# Designing an antibody Fv against an HxlR family transcriptional regulator

Target, an HxlR family transcriptional regulator from Cyanophyceae: MPMPHAQNGTKISGTKLDSPVHLMLSYIGGKWAILILQELFQGSRRTNEFLSALPGISTKTLTARLRELESYGLVKRTVFPEVPPRVEYALTAKGQEVQPIMAALDQVGQHWLIHSPASRPTTLYGTRSR

Starting Fv (heavy chain H: and light chain L:, each numbered sequentially; target residues take no prefix): VH: QVQLQESGPGLVAPSQSLSITCTVSGFSLTSYNVNWVRQPPGKGLEWLGMIRKDGPTYYNSALKSRLSISKDNSKSQVFLKMNSLHTDDTARYYCARADYQAFKYWGQGTTVTVSS VL: DIVLTQSPASLSASVGETVTITCRASGNIDNRLAWYQQKQGKSPQLLVYYAKMLEDGVPSRFSGSGSGTQYSLKINSLQPDDFGSYYCQHIDNVKTFGGGTKLEIK

Co-folded model of the target and the binder:
């Protein structure tokens, strides 16, 4: 598993390198990260729009997750000079590279919704069903 | 099979309202955004608006005062209404499903002629 | 709203040639751009999304590129079936199409 810039060219001193999957989980493996990205693949969003789309997330948690995604270069925050100021979040070009992962999740999820509707978890907001 | 099919009035008089229905199959309206696009004869594509899977709507700002998009998830139908028609509103009207905001699936379109 | 300026408005080329169609945005759109092909009498077909991602089933001789405000669609080894109109589209909450490019095969 190469370092973040991508190859088994790192000198090895007995330390095992992380896998590409471990790398991706470090960026998008958090509880809300995938769902926030899913919203942004539908267009740019303001804070209130995330709160509406993701019931159960607190403003504090949302802000922290957006800050993390911004620090990873996946999301960009833009302030528009209005009264009051409008703040929007959007995917960067790098964030858009996550699209194949989102497509795979959607494909499997759609299949399971059709073929296994009675056996799914109730919500992602901390409530579980079998 | 994902399919979208538009159904409209064909001919409508000026100043009246246009209503077009998009009937979808092969997917749920709670899972995908649906967009409306028109194309006047011999001219380019013009985006009209979108209804999101979770309900919010967005419109072409030049047409916003005349447009309304709604849906009935249980009937798998999306509705376009346009008020105060002009002859310039003569066009082929399409509905399309957005995947990642790009329009992957389109209906065949229905032609609406606005004439006296 | 973002305005997209496509060029050229029309283009003639021979089978086997390489052509490039451009799309300029009125502001930075961060690769939020799609390309469509429309053959006469048919619905548009998605070719490229997010500026450079090729839609499944689209031949690899099509490619998209660009960033910021400048984007291009390139068609290598032009085939007779490629004639028709091409449109770029800004893909955000509010969407806009470019004016289109008619590609005629000599």
């Amino acid at each position: 598993m190469p370092m973040p810039h991508a190859q088994n060219g790192t000198k090895i001193s007995g330390t095992k390198l992380d896998s590409p999957v471990h790398l991706m989980l470090s960026y998008i493996g958090g509880k809300w990260a995938i769902l926030i990205l899913q919203e942004l693949f539908q267009g740019s969003r303001r804070t209130n729009e995330f709160l509406s789309a993701l019931p159960g997330i607190s403003t504090k948690t949302l802000t922290a997750r957006l800050r993390e995604l911004e620090s990873y270069g996946l999301v960009k925050r833009t302030v528009f000079p209005e009264v009051p100021p409008r703040v929007e979040y959007a995917l960067t070009a790098k964030g858009q590279e996550v699209q194949p992962i989102m497509a795979a999740l959607d494909q499997v999820g759609q299949h399971w919704l059709i073929h296994s509707p009675a056996s799914r978890p109730t919500t992602l907001y901390g409530t579980r069903s079998r | 099979q994902v399919q979208l099919q538009e159904s409209g009035p064909g001919l409508v008089a000026p100043s009246q309202s246009l209503s077009i229905t998009c009937t979808v199959s092969g997917f749920s309206l709670t899972s995908y955004n649906v967009n409306w696009v028109r194309q006047p004869p011999g001219k380019g594509l013009e985006w009209l608006g979108m209804i999101r899977k979770d309900g919010p709507t967005y419109y072409n700002s030049a047409l916003k005062s005349r447009l309304s998009i709604s849906k009935d998830n249980s009937k798998s139908q999306v509705f376009l209404k346009m008020n105060s028609l002009h002859t310039d509103d003569t066009a082929r009207y399409y509905c399309a499903r957005a995947d990642y905001q790009a329009f992957k699936y389109w209906g065949q379109g229905t032609t609406v002629t606005v004439s006296s | 709203d973002i305005v997209l300026t496509q060029s050229p408005a029309s283009l003639s080329a021979s089978v086997g040639e390489t052509v490039t169609i451009t799309c300029r945005a009125s502001g930075n759109i961060d690769n939020r751009l799609a390309w469509y092909q429309q053959k006469q009498g048919k619905s548009p077909q998605l070719l490229v999304y997010y500026a450079k991602m090729l839609e499944d089933g689209v031949p690899s001789r099509f490619s998209g590129s660009g960033s910021g405000t400048q984007y291009s669609l390139k068609i290598n080894s032009l085939q007779p079936d490629d004639f028709g109109s091409y449109y770029c589209q800004h893909i955000d909450n509010v969407k806009t199409f470019g004016g289109g490019t008619k590609l005629e095969i000599k």

The structures and outcomes below are computed by a model, so they are plausible predictions that no experiment has checked.

## Mutant 1

Q: What happens with L: R to H at position 32?

A: Predicted binding is about the same. L:R32 hydrogen-bonds to the target's L91 backbone, whereas histidine rests against L91 and bonds to Q96, apparently an even trade. The starting design remains the running best.

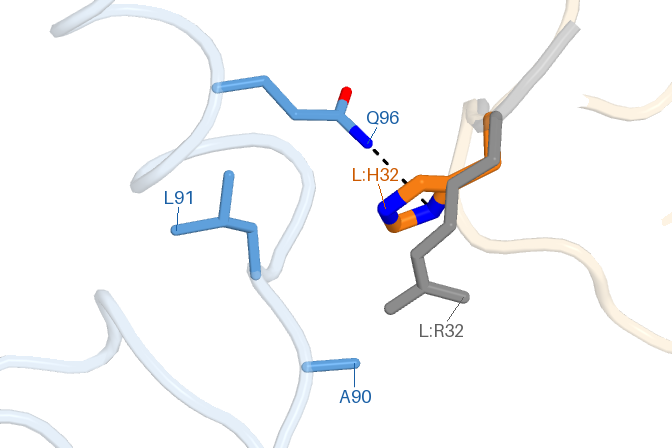
The swap L: R to H at position 32 near L91 and Q96, with the old side chain gray, the new one orange and target residues blue. Throughout, dashed lines are the polar contacts of just the one model drawn; the text counts only contacts that most of the models share.

## Mutant 2

Q: What follows from H: Y to M at position 58, H: Y to W at position 100 and L: Y to Q at position 50?

A: The mutant is predicted to bind better. H:Y100 touches Q99 and A103; in a shifted pose, tryptophan also reaches Q38, F41, M102 and D106. Its larger ring may drive the gain, though no swap is tested alone. H:M58 gives up a hydrogen bond to E49, while L:Q50 leaves F41 but bonds to the Q96 backbone. All three swaps enter the running best.

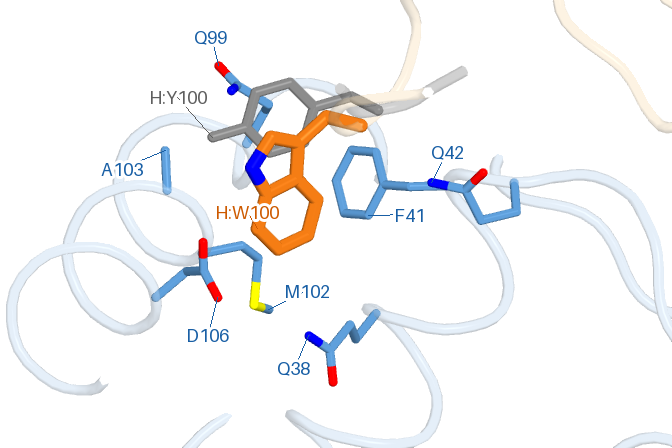
H: Y to W at position 100, with F41, Q99, M102 and A103.

## Mutant 3

Q: How about H: W to R at position 100, L: Y to R at position 49 and L: N to G at position 93?

A: Predicted binding is far weaker. The model cannot place this Fv reliably, so its contacts are unknown. Arginine plausibly substitutes poorly for the rings lying against F41, M102 and Q99, and glycine has no side chain to replace L:N93's bonds to S44 and R45. The swaps are dropped.

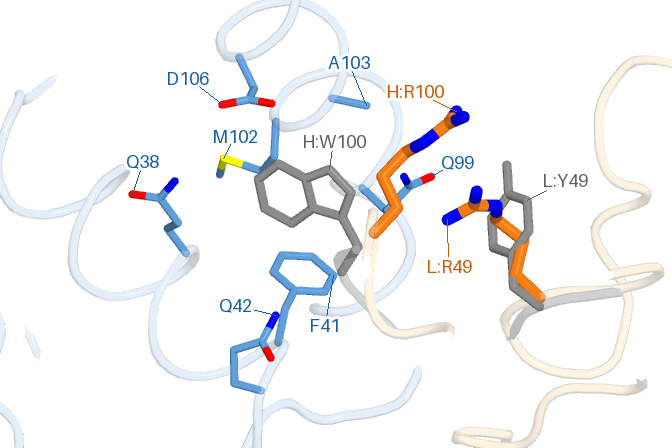
H: W to R at position 100 and L: Y to R at position 49, laid onto the earlier pose near F41, Q99 and M102.

## Mutant 4

Q: What comes of H: N to T at position 33, H: R to Y at position 52 and L: R to H at position 32?

A: This combination is predicted to bind far worse. H:T33 gains a hydrogen bond to Q42, and L:H32 bonds to the backbone of L91 instead of L40 and F41. H:Y52 removes a positive charge near R45 but loses arginine's bond to the E49 backbone, while H:D54 lets go of S52 and A53. Loosening that loop may outweigh the gains. Nothing is kept.

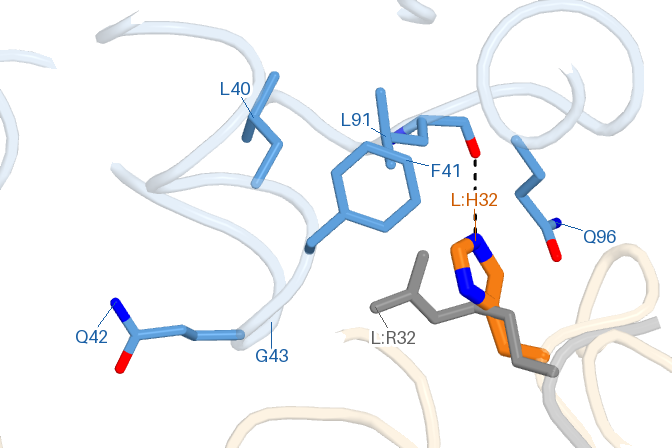
L: R to H at position 32, with L40, F41, L91 and Q96.

## Mutant 5

Q: What does L: K to S at position 95 do?

A: It makes predicted binding far weaker. L:K95 hydrogen-bonds to the Q42 backbone, whereas serine, probably too short to reach, makes no lasting contact. Heavy-chain contacts with Q38, E49 and A53 also disappear, suggesting that lysine helps seat the whole Fv. Lysine stays.

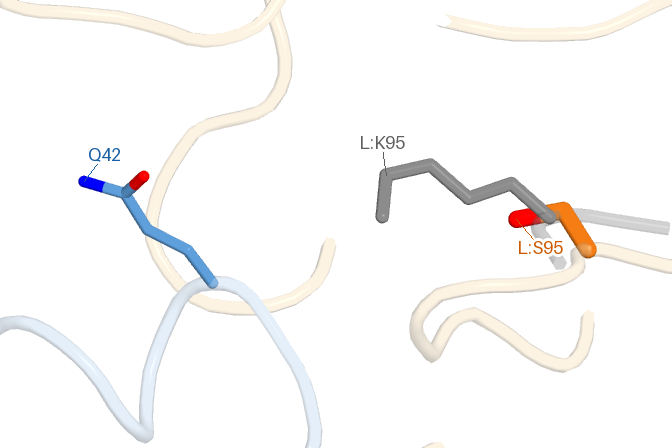
L: K to S at position 95, with Q42.

## Mutant 6

Q: What happens with L: R to H at position 32 and L: Q to Y at position 50?

A: Predicted binding is stronger. L:H32 keeps arginine's bond to the F41 backbone, loses the one to L40, and adds packing against F41 and Q96 and a bond to Q96. L:Y50 retains glutamine's bond to the Q96 backbone and also reaches F41. The rings may work together around this aromatic residue, since histidine alone makes little difference in mutant 1. Both swaps join the running best.

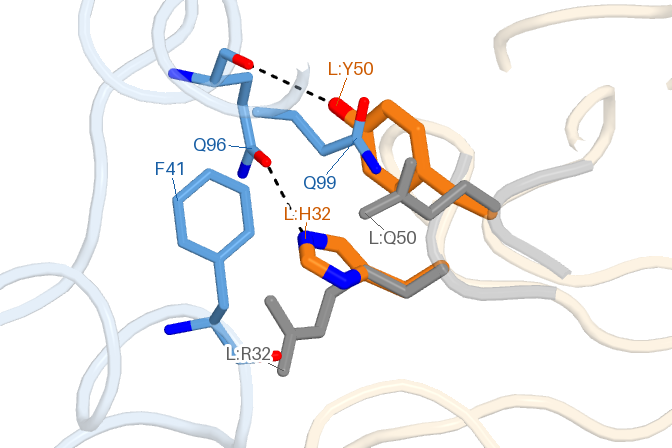
L: Q to Y at position 50 and L: R to H at position 32 near F41, Q96 and Q99, with the old binder laid onto the new pose.

## Mutant 7

Q: How does the design fare with H: W to T at position 100 and L: H to N at position 32?

A: It is predicted to bind worse. Tryptophan's broad packing gives way to a bond from the H:T100 backbone to Q99. L:N32 still bonds to Q96 but leaves F41. Small polar side chains seem to cover this surface poorly, and neither is kept.

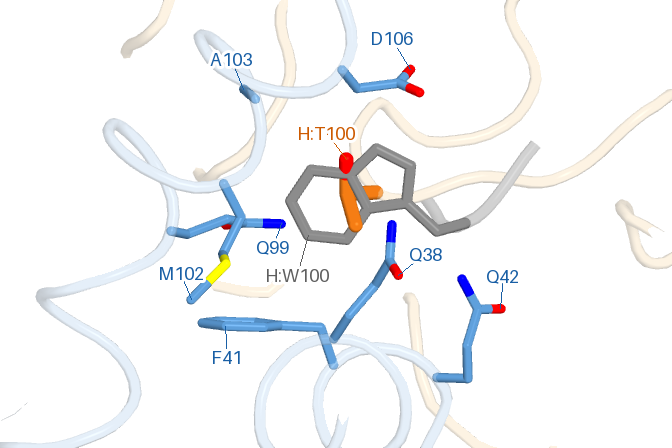
H: W to T at position 100, with F41, Q99, M102 and A103.

## Mutant 8

Q: What about H: N to T at position 33, L: H to T at position 32 and L: Y to L at position 50?

A: Predicted binding is much weaker. H:T33 only grazes Q42, like the asparagine before it. L:T32 merely brushes Q96, and L:L50 lies against Q96 and Q99. Both light-chain positions lose their contact with F41 and their hydrogen bonds, the likely cost. The running best stands.

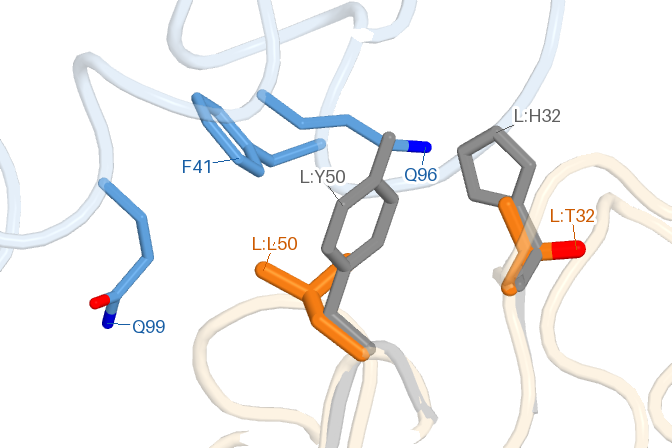
L: Y to L at position 50 and L: H to T at position 32 near F41, Q96 and Q99, with the old binder laid onto the new pose.

## Mutant 9

Q: What follows from H: Y to S at position 32 and L: Y to R at position 50?

A: The mutant is predicted to bind far worse. H:S32 loses a faint contact with Q110. L:R50 bonds to Q99 and the Q96 backbone but leaves F41, so polar bonds may not compensate for ring packing. Either swap could contribute, and both are discarded.

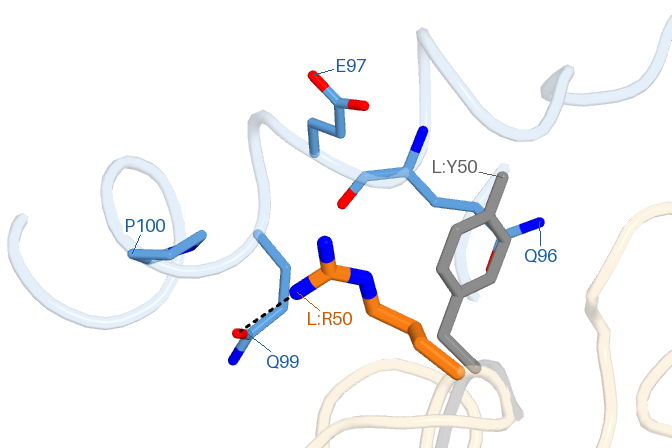
L: Y to R at position 50 near Q96 and Q99, with the old binder laid onto the new pose.

## Mutant 10

Q: What comes of H: Y to F at position 32 and H: R to K at position 52?

A: Predicted binding is far weaker, and no trustworthy pose emerges to explain why. In the running best, H:Y32 skims Q110 and H:R52 bonds to the E49 backbone. Lysine keeps the charge but lacks arginine's flat, branched hydrogen-bonding group; that or tyrosine's missing hydroxyl may matter. Neither swap is kept.

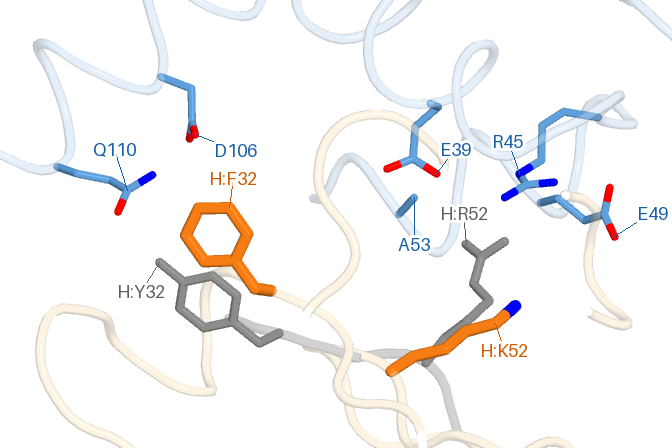
H: R to K at position 52 and H: Y to F at position 32, with R45, E49, D106 and Q110.

## Mutant 11

Q: How about H: D to T at position 54, H: W to Y at position 100 and L: H to Y at position 32?

A: This Fv is predicted to bind much worse. The pose shifts, H:T54 loses S52 and A53, and H:Y100 rests only on Q99. L:Y32 leaves F41 and Q96 for L40, G43, S44, A90 and L91, perhaps because it is too large for histidine's place. The running best is unchanged.

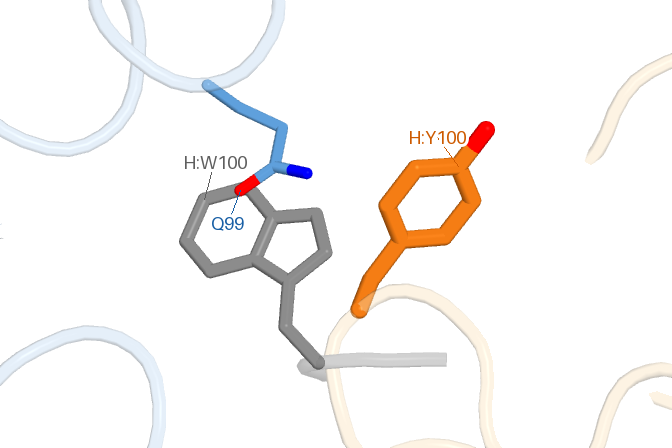
H: W to Y at position 100 near Q99, with the old binder laid onto the new pose.

## Mutant 12

Q: What does H: F to L at position 103 do?

A: Predicted binding becomes stronger. Neither side chain consistently touches the target, so direct contacts do not explain this. Elsewhere, H:Y32 gains a bond to Q110, H:Q101 meets G43, and L:D92 bonds to the S44 backbone. Leucine may let the loops settle differently. It enters the running best.

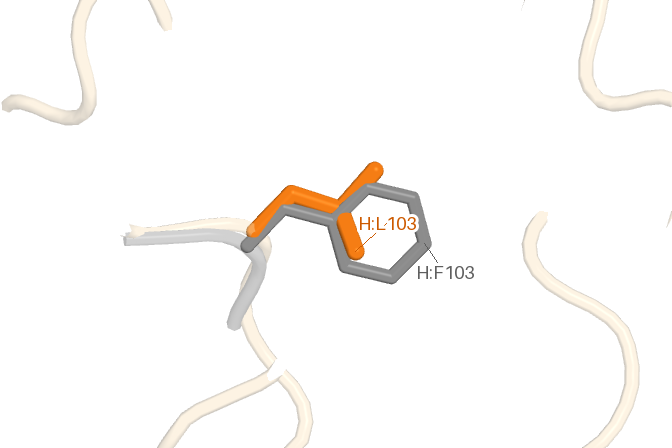
H: F to L at position 103, with the old binder laid onto the new pose and no target residue near enough to draw.

## Mutant 13

Q: What happens with L: Y to L at position 49?

A: Predicted binding is essentially unchanged. Either side chain at this framework position leans on Q99, so the ring appears dispensable, although L:M53 loses its own contact with Q99. The running best keeps tyrosine.

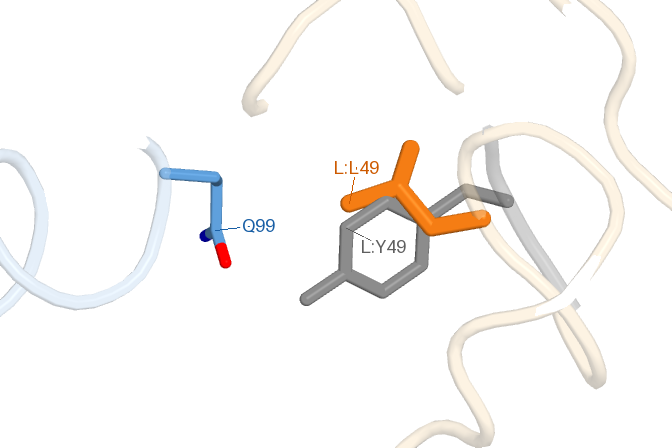
L: Y to L at position 49, with Q99.

## Mutant 14

Q: What follows from H: W to Y at position 100, H: Q to M at position 101 and L: H to Y at position 32?

A: The mutant is predicted to bind far worse. H:Y100 only skims the patch that tryptophan covers, and H:M101 keeps F41 but trades Q42 and G43 for Q99. L:Y32 again turns toward L40 and A90, losing the Q96 bond. Its new contacts apparently cannot offset the losses, and the swaps are dropped.

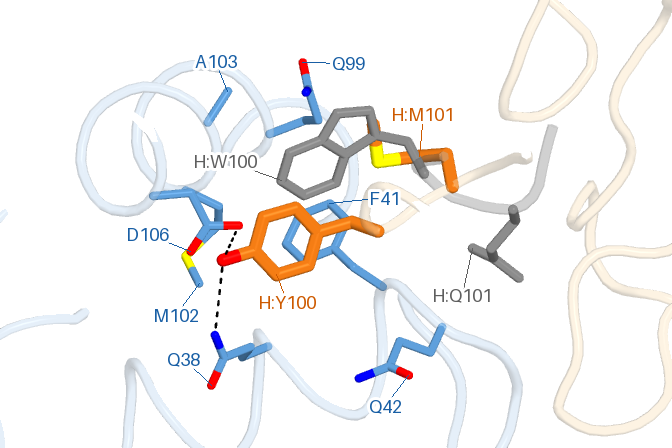
H: W to Y at position 100 and H: Q to M at position 101, with F41, Q42, Q99 and A103.

## The overall best

Mutant 12 is the overall best and is predicted to bind far better than the start. It carries H: Y to M at position 58, H: Y to W at position 100, H: F to L at position 103 and L: R to H at position 32. L:Y50 is back as it began.

Final sequence: VH: QVQLQESGPGLVAPSQSLSITCTVSGFSLTSYNVNWVRQPPGKGLEWLGMIRKDGPTMYNSALKSRLSISKDNSKSQVFLKMNSLHTDDTARYYCARADWQALKYWGQGTTVTVSS VL: DIVLTQSPASLSASVGETVTITCRASGNIDNHLAWYQQKQGKSPQLLVYYAKMLEDGVPSRFSGSGSGTQYSLKINSLQPDDFGSYYCQHIDNVKTFGGGTKLEIK

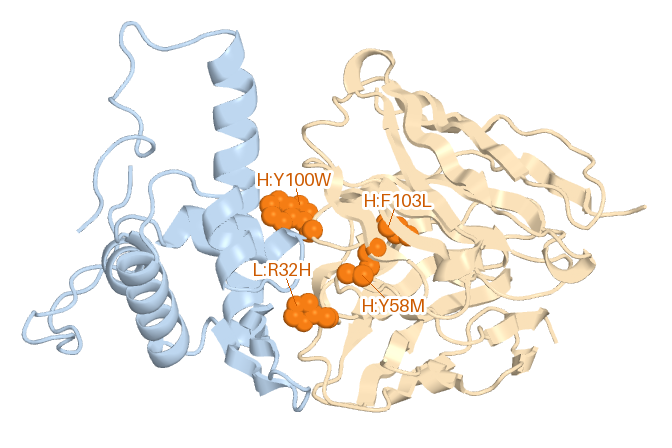
The final complex, with the target pale blue, the binder pale orange and side chains that differ from the start as orange spheres.

## What this target wants

The predictions favor rings over the target's helical surface: a large H:W100 against F41, Q99, M102 and A103, L:Y50 against F41 and Q96, and a compact, hydrogen-bonding L:H32 by L91 and Q96. This evidence comes mostly from combined swaps, so individual credit is uncertain.

Around that core, they favor polar side chains: H:R52 paired with E49, L:D30 with K76, H:Y32 with Q110, H:Q101 along F41 to G43, and L:D92 and L:N93 at S44. Single swaps support a long lysine at L:K95 and leucine at H:L103, although neither is a steady contact in the final model. L:Y49 tolerates leucine.

The predictions argue against smaller or charged replacements for H:W100, leucine or arginine for L:Y50, and tyrosine or small polar residues for L:H32. They also counsel caution at H:R52, where both replacements, even lysine, occur in mutants with far weaker predicted binding.